The surface covered by this nanobody lay along one helix of a MarR family transcriptional regulator from the TACK group, and spread onto the neighbouring loops and the end of another helix. It mixed exposed hydrophobic side chains with charged ones. Every structure and outcome here was predicted by a model, and none was measured.

Target: MNTLPPRHPLEQALKTYQHIRVVKTLAEHGKPATKYALAKFTGLSLQRLDKILRELITQRWVNRHSTTPPKYSLNKDNQMLGKFLTFLSEANYLTMGEWVEDRGVG

Starting nanobody: QVQLQESGGGLVQAGGSLRLSCAASGTTFEFISMGWYRQAPGKERELVAGITNRGNTDYADSVKSRFTISRDNAKNTVYLQMNSLKPEDTAVYYCAARSVFDLGKPYWGQGTQVTVSS

A model of the two together, with the target as the first chain:
Amino acid sequence: MNTLPPRHPLEQALKTYQHIRVVKTLAEHGKPATKYALAKFTGLSLQRLDKILRELITQRWVNRHSTTPPKYSLNKDNQMLGKFLTFLSEANYLTMGEWVEDRGVG
Amino acid sequence: QVQLQESGGGLVQAGGSLRLSCAASGTTFEFISMGWYRQAPGKERELVAGITNRGNTDYADSVKSRFTISRDNAKNTVYLQMNSLKPEDTAVYYCAARSVFDLGKPYWGQGTQVTVSS
């Protein structure tokens, strides 16, 4: 009888490059996003994306919001995720939006 | 959620110095990158200096060697030391913050006026 060793929560959240891509997309988008928007930004099928989101929700990296349609965002209370995003930022993997709000002359 | 409190602006003669402060609250400072932007009347807002949550810095060419950005994680505060000030540095200076969780839109302070007289 042979069983695979249990996966660490980090291995579950980072299971494939597509998991990393979904996390990156959510960070760069910066607000809750529908599954359709995420599929458009990542190039993933809705079926594949649904599986990845369920896995990320199970690991408490992603929150699902009960809107219609549902929206997804990163769990800002997850310390491991915050440290991972910091690493991604230092690796120049994340793109910051260049958005300048007009605050008037002051 | 994120609240930014700026201080340290004012009137100063050309060649003088000022230190701006920006205290952040309402989120985990460890995951916040911060920066200073400025906007003069009739001009677009521009990045002056930025510091990542790990302390890596970046500066606009126009302020290199004269301005220094730093952070004090114990006080949840970022500083902009401005030396050798010129009249063209006159602007409203805005503190901005970005969380690694939310890179799409920065959080902004209300701004502080810096006026450099000739």

Numbering runs sequentially along each chain, without an antibody scheme. At the start, the binder's CDR3 set Phe101 among target Leu74, Leu81, Gly82 and Leu85, and Leu103 against target Leu94 and Met96. Salt bridges joined binder Glu30, Arg54 and Asp102 to target Lys83, Glu90 and Lys76, respectively. Each step mutated the template, meaning the best binder so far.

Step 1, Arg54Gly/Phe101Leu/Asp102Glu/Tyr107Lys, scored far below the template. The model could no longer place the binder reliably. The mutations removed the CDR2 arginine that paired with target Glu90 and replaced the central CDR3 ring with a smaller, branched side chain. Either might have mattered, but their effects could not be separated from the rest.

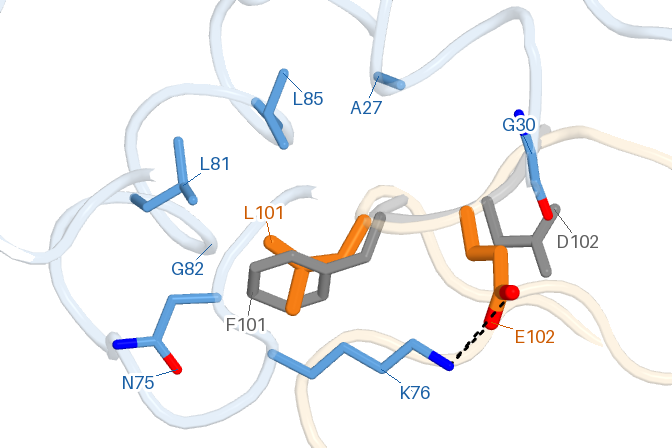
Phe101Leu and Asp102Glu near target Lys76, Leu81 and Leu85, with old side chains gray, new ones orange and target residues blue. The close-ups each come from a single predicted structure, whose polar contacts are dashed; only those that persist from model to model count as bonds in the text.

In step 2, Thr28Ser/Glu30Thr/Val100Ala/Asp102Asn gave a much poorer predicted binder, with no dependable pose. Neutral residues at binder positions 30 and 102 could not form salt bridges to target Lys83 and Lys76, and alanine offered target Leu85 less surface than valine. These losses probably added up.

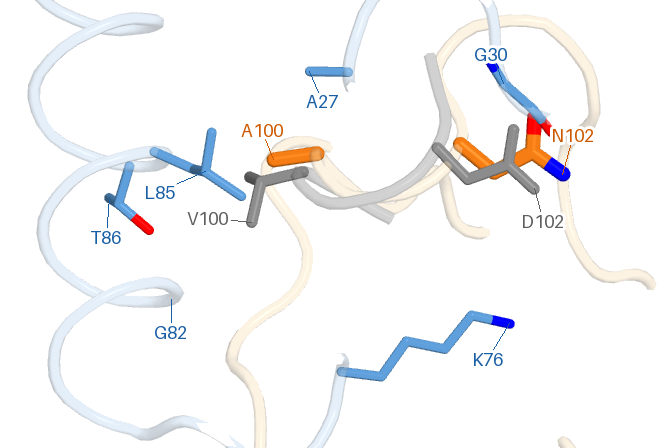
Val100Ala and Asp102Asn beside target Lys76, Leu85 and Thr86.

With Phe31Pro/Arg54Lys/Phe101Tyr/Gly104Thr, step 3 underperformed in silico. Its placement was uncertain. Proline removed the CDR1 ring that had rested on target Gln79, Gly82 and Lys83, while threonine added bulk where CDR3 skimmed target residues 27 to 30. No single mutation could be blamed.

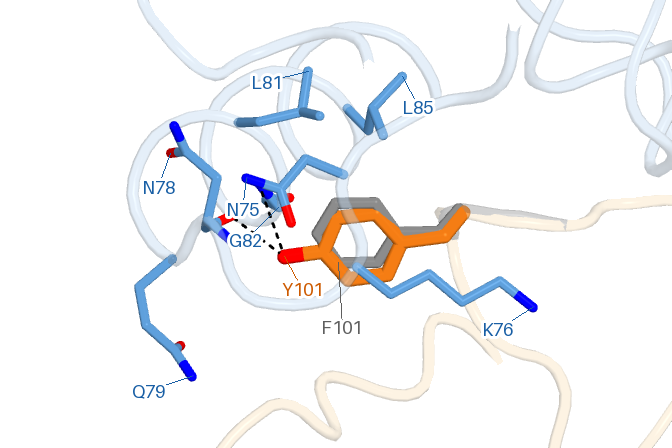
Phe101Tyr among target Asn78, Leu81, Gly82 and Leu85.

Step 4, Asp58Asn, scored about level with the template. This CDR2 position made no lasting target contact as either acid or amide. Framework Arg45 and Trp108 lost their proximity to target Arg103, at no evident net cost.

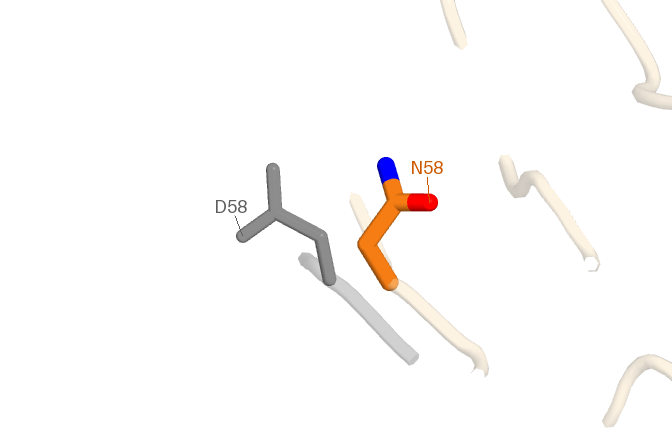
Asp58Asn, with no target residue near enough to draw.

The modelled interface improved in step 5 with Ser33Asn/Asp58Asn/Phe101Tyr/Asp102Glu, which became the template. The pose shifted. Binder Tyr101 kept most of the phenylalanine's contacts and added hydrogen bonds to the backbone of target Asn78 and Gly82, as a ring tipped with a hydroxyl can do at a partly polar site. The longer Glu102 retained the salt bridge to target Lys76 and also lay against that residue. In CDR1, Asn33 reached target Trp99, which serine had not. Credit belonged to the set, although Asp58Asn alone had done little.

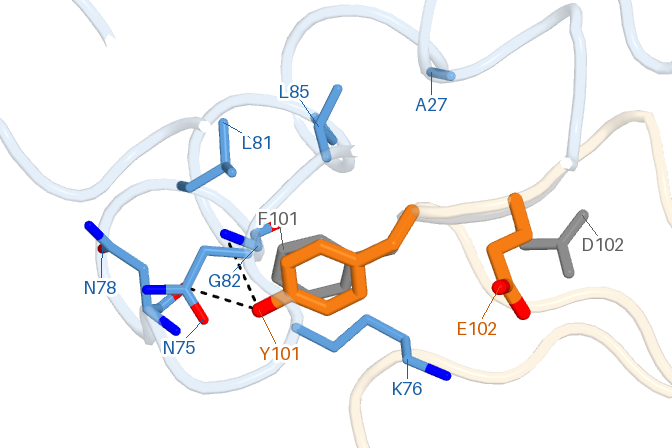
Phe101Tyr and Asp102Glu with target Lys76, Asn78, Gly82 and Leu85.

Step 6, Asn33Arg/Arg54Lys/Tyr101Ser/Gly104Thr, was far less likely to bind, by the model. No convincing complex emerged. Serine offered a hydroxyl without the ring that had covered target Leu81 and Leu85. Threonine may also have disturbed the backbone hydrogen bond between binder Gly104 and target Glu28.

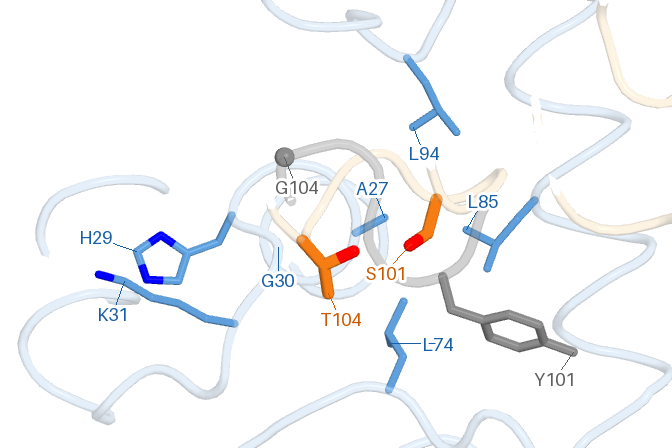
Tyr101Ser and Gly104Thr, laid onto the template's pose, near target Ala27, Gly30 and Leu85.

Tyr101Gln, alone in step 7, scored far below the template. The model found no trustworthy pose, and here the cause was isolated. Glutamine can form hydrogen bonds but lacks a broad, rigid face, so the ring's fit against target Leu81, Gly82 and Leu85 appeared essential.

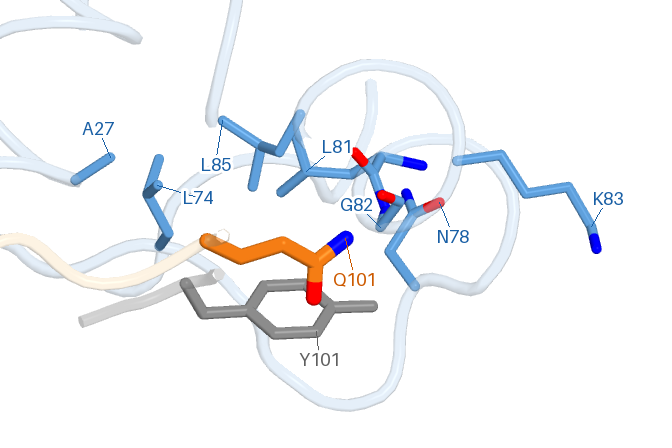
Tyr101Gln, laid onto the template's pose, by target Leu81, Gly82 and Leu85.

Step 8, Gly55Phe, left predicted binding essentially unchanged. Neither residue at this CDR2 position engaged the target steadily, so the added ring apparently had nothing to cover.

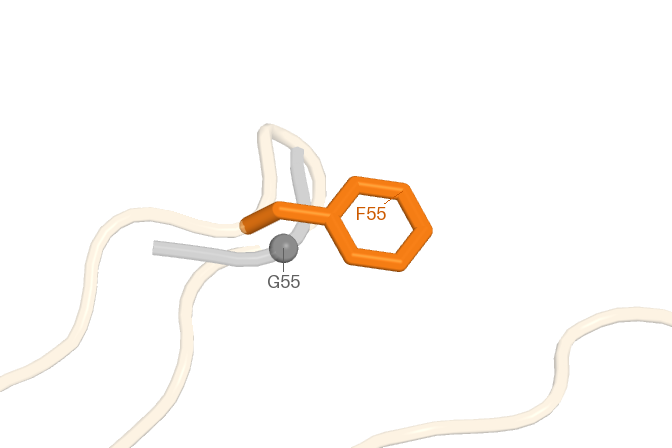
Gly55Phe, with no target residue within drawing range.

In step 9, Val100Thr/Tyr101Leu/Leu103His/Gly104Arg made the modelled interface deteriorate sharply. The binder had no well-defined position. Besides losing the ring at 101, CDR3 now offered more polar side chains where Val100 had met target Leu85 and Leu103 had met target Leu94 and Met96. Such groups are costly to bury against hydrophobic partners, which may have compounded the damage.

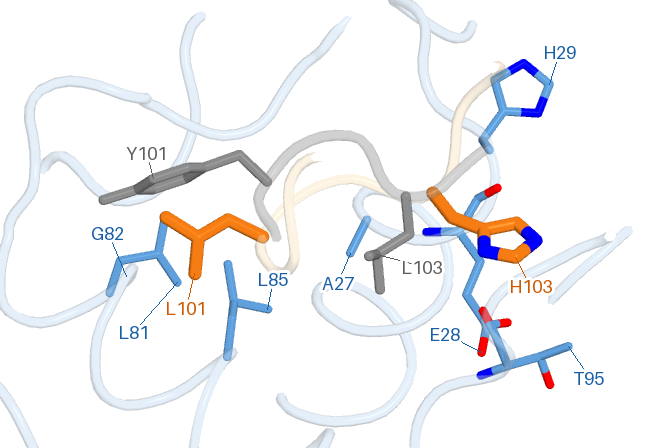
Tyr101Leu and Leu103His, laid onto the template's pose, near target Ala27, Leu81 and Leu85.

Step 10, Glu30Asp/Asn33Asp/Gly55Val/Asn58Gln, was a poorer predicted binder. Binder Asp30 lost the salt bridge to target Lys83, presumably because it was too short. Asp33 met target Met96 in place of Trp99, putting a charge beside a nonpolar side chain. Val55 stayed clear of the target, Gln58 only grazed it, and a new hydrogen bond from binder Asn56 to target Glu90 did not compensate.

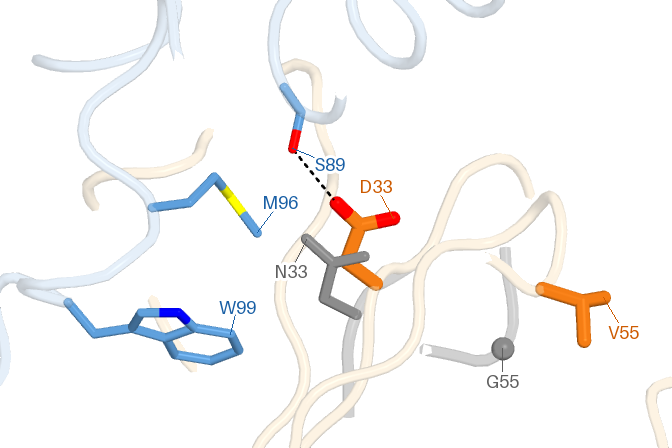
Asn33Asp and Gly55Val with target Ser89, Met96 and Trp99.

Phe31Tyr/Arg98Leu/Tyr101Asp/Gly104Pro, in step 11, underperformed badly in silico. Its pose could not be established. Aspartate brought a charge to the ring's site among the target's leucines. Proline stiffened the backbone and removed its amide hydrogen just where binder Gly104 had bonded to target Glu28. Both were plausible causes.

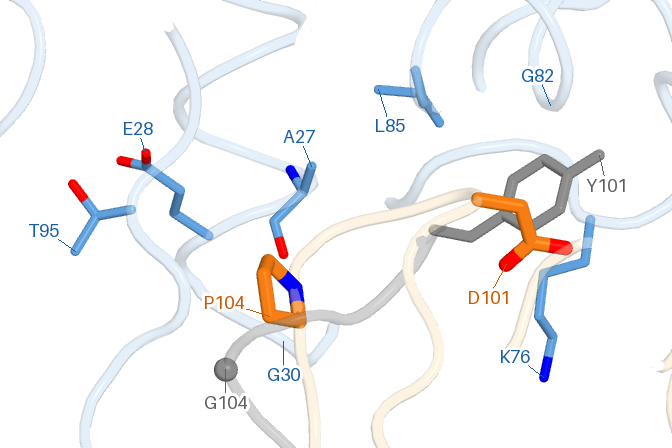
Tyr101Asp and Gly104Pro, laid onto the template's pose, near target Glu28, Gly82 and Leu85.

Step 12, Asn53Lys/Thr57Ala/Ala96Pro/Val100Leu, scored far below the template. Binder Lys53 lost the asparagine's hydrogen bond to target Thr86, while the larger Leu100 touched Thr86 as well as Leu85. The pose moved, breaking binder Glu30's salt bridge and pulling Phe31 off target Gly82 and Lys83. Extra bulk may have levered CDR1 away from the helix, though proline at the base of CDR3 could also have contributed.

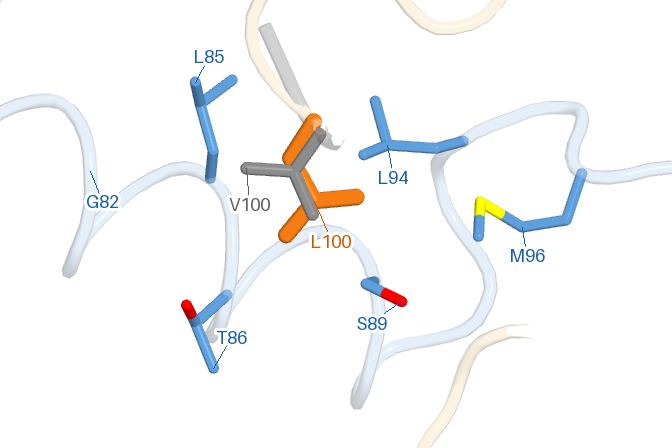
Val100Leu beside target Gly82, Leu85 and Thr86.

In step 13, Thr28Asp/Arg98Ile/Tyr101Phe/Lys105Asn performed much like the template in silico. Binder Asp28 gained a hydrogen bond to target Gln79, while Phe101 kept the ring's contacts but lost the tyrosine's hydrogen bonds. Ile98 and Asn105 still touched target Trp99 and Gly30, respectively. Gains and losses may have cancelled, but phenylalanine was evidently tolerable.

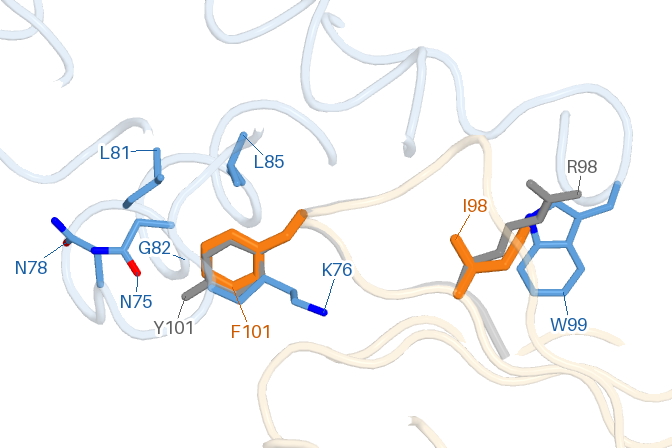
Tyr101Phe and Arg98Ile with target Asn78, Gly82, Leu85 and Trp99.

Step 14, Asn33Leu/Thr52Asn/Arg54His/Gly104Trp, gave a much poorer predicted binder. Binder Trp104 lay against target Gly30 and Lys31, but the backbone bond to Glu28 was gone. In the shifted pose, binder Glu102 and Lys105 left target Gly30, suggesting that the large ring had displaced its own loop. Binder Leu33 traded target Trp99 for Met96, and His54 touched target Glu90 without a salt bridge.

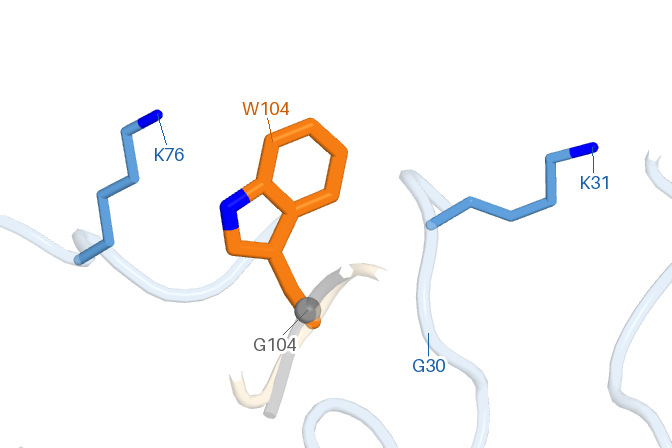
Gly104Trp by target Gly30, Lys31 and Lys76, with the old binder laid onto the new pose.

Arg54Val, in step 15, outperformed the template in silico and replaced it. Valine still touched target Glu90 but gave up the salt bridge and the contact with Thr86. Meanwhile the backbone of binder Met34 and Ile51 gained hydrogen bonds to target Trp99. The local contacts did not explain the gain, though a compact side chain may have let the binder settle differently. Arginine's salt bridge was dispensable here, which cautioned against blaming earlier outcomes on its loss.

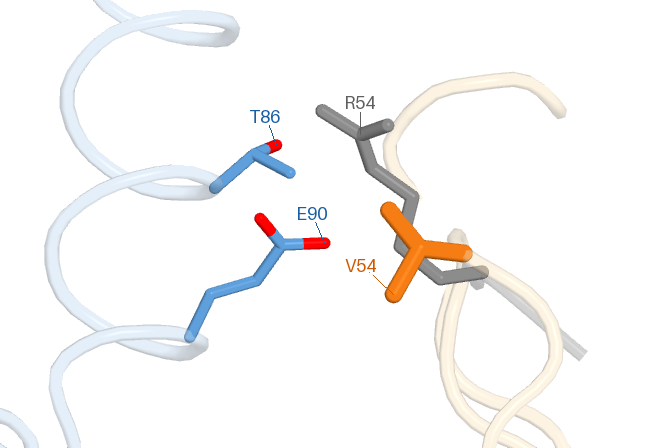
Arg54Val next to target Thr86 and Glu90.

Step 16, Thr28Asp/Asn56Arg/Ser99Thr/Lys105Asn, scored above the template and was carried forward. Binder Arg56 formed a salt bridge to target Glu90 from a previously unengaged CDR2 position, and Asp28 hydrogen-bonded to target Gln79. Asn105 touched target Gly30 and Lys31, having shed a positive charge beside that lysine. Thr99 made no stable contact. Binder Val100 and Tyr101 extended their reach to target Gly82 and Leu74, while Met34, Tyr37 and Ile51 released target Trp99. Thr28Asp and Lys105Asn had also appeared in the neutral step 13, which made Arg56 an attractive explanation, but it was never tested alone.

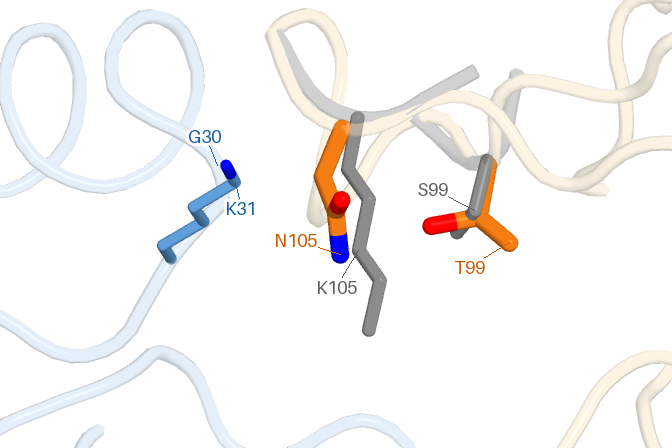
Lys105Asn and Ser99Thr with target Gly30 and Lys31.

This design, combining steps 5, 15 and 16, was the overall best. It was a far better predicted binder than the start, and its interface was modelled with confidence.

Final nanobody: QVQLQESGGGLVQAGGSLRLSCAASGTDFEFINMGWYRQAPGKERELVAGITNVGRTNYADSVKSRFTISRDNAKNTVYLQMNSLKPEDTAVYYCAARTVYELGNPYWGQGTQVTVSS

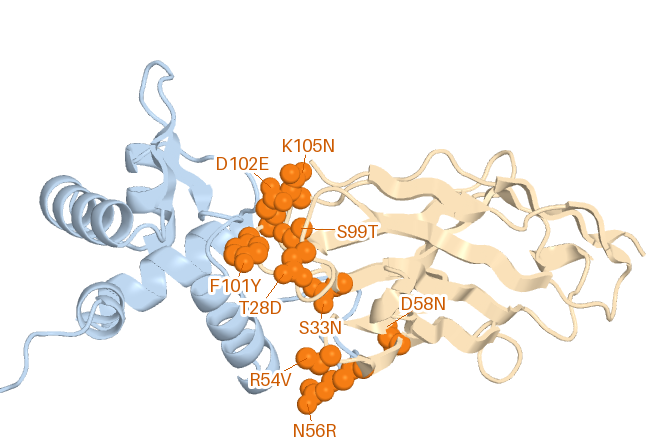
The final complex, with the target pale blue, the binder pale orange and side chains that differ from the start as orange spheres.

For this target, the predictions favored above all an aromatic ring at binder position 101, lying against target Leu81, Gly82 and Leu85, with tyrosine adding backbone hydrogen bonds. Around it, the best designs kept hydrophobic Phe31 and Val100 on the same helix and Leu103 by target Leu94. Gly104 stayed, with the CDR3 backbone bonded to target Ala27 and Glu28.

At the edges, the predictions favored glutamates at binder positions 30 and 102 for target Lys83 and Lys76, and a compact Val54 with Arg56 for target Glu90. Binder Asp28 and Asn53 supplied hydrogen bonds to target Gln79 and Thr86, while Asn33 and Arg98 lay against target Trp99. Positions 55 and 58 offered little.

The clearest change to avoid was a non-aromatic residue at 101. Replacing Gly104, changing Val100, and shortening or neutralizing Glu30 also accompanied poorer predictions, although only in combination with other mutations.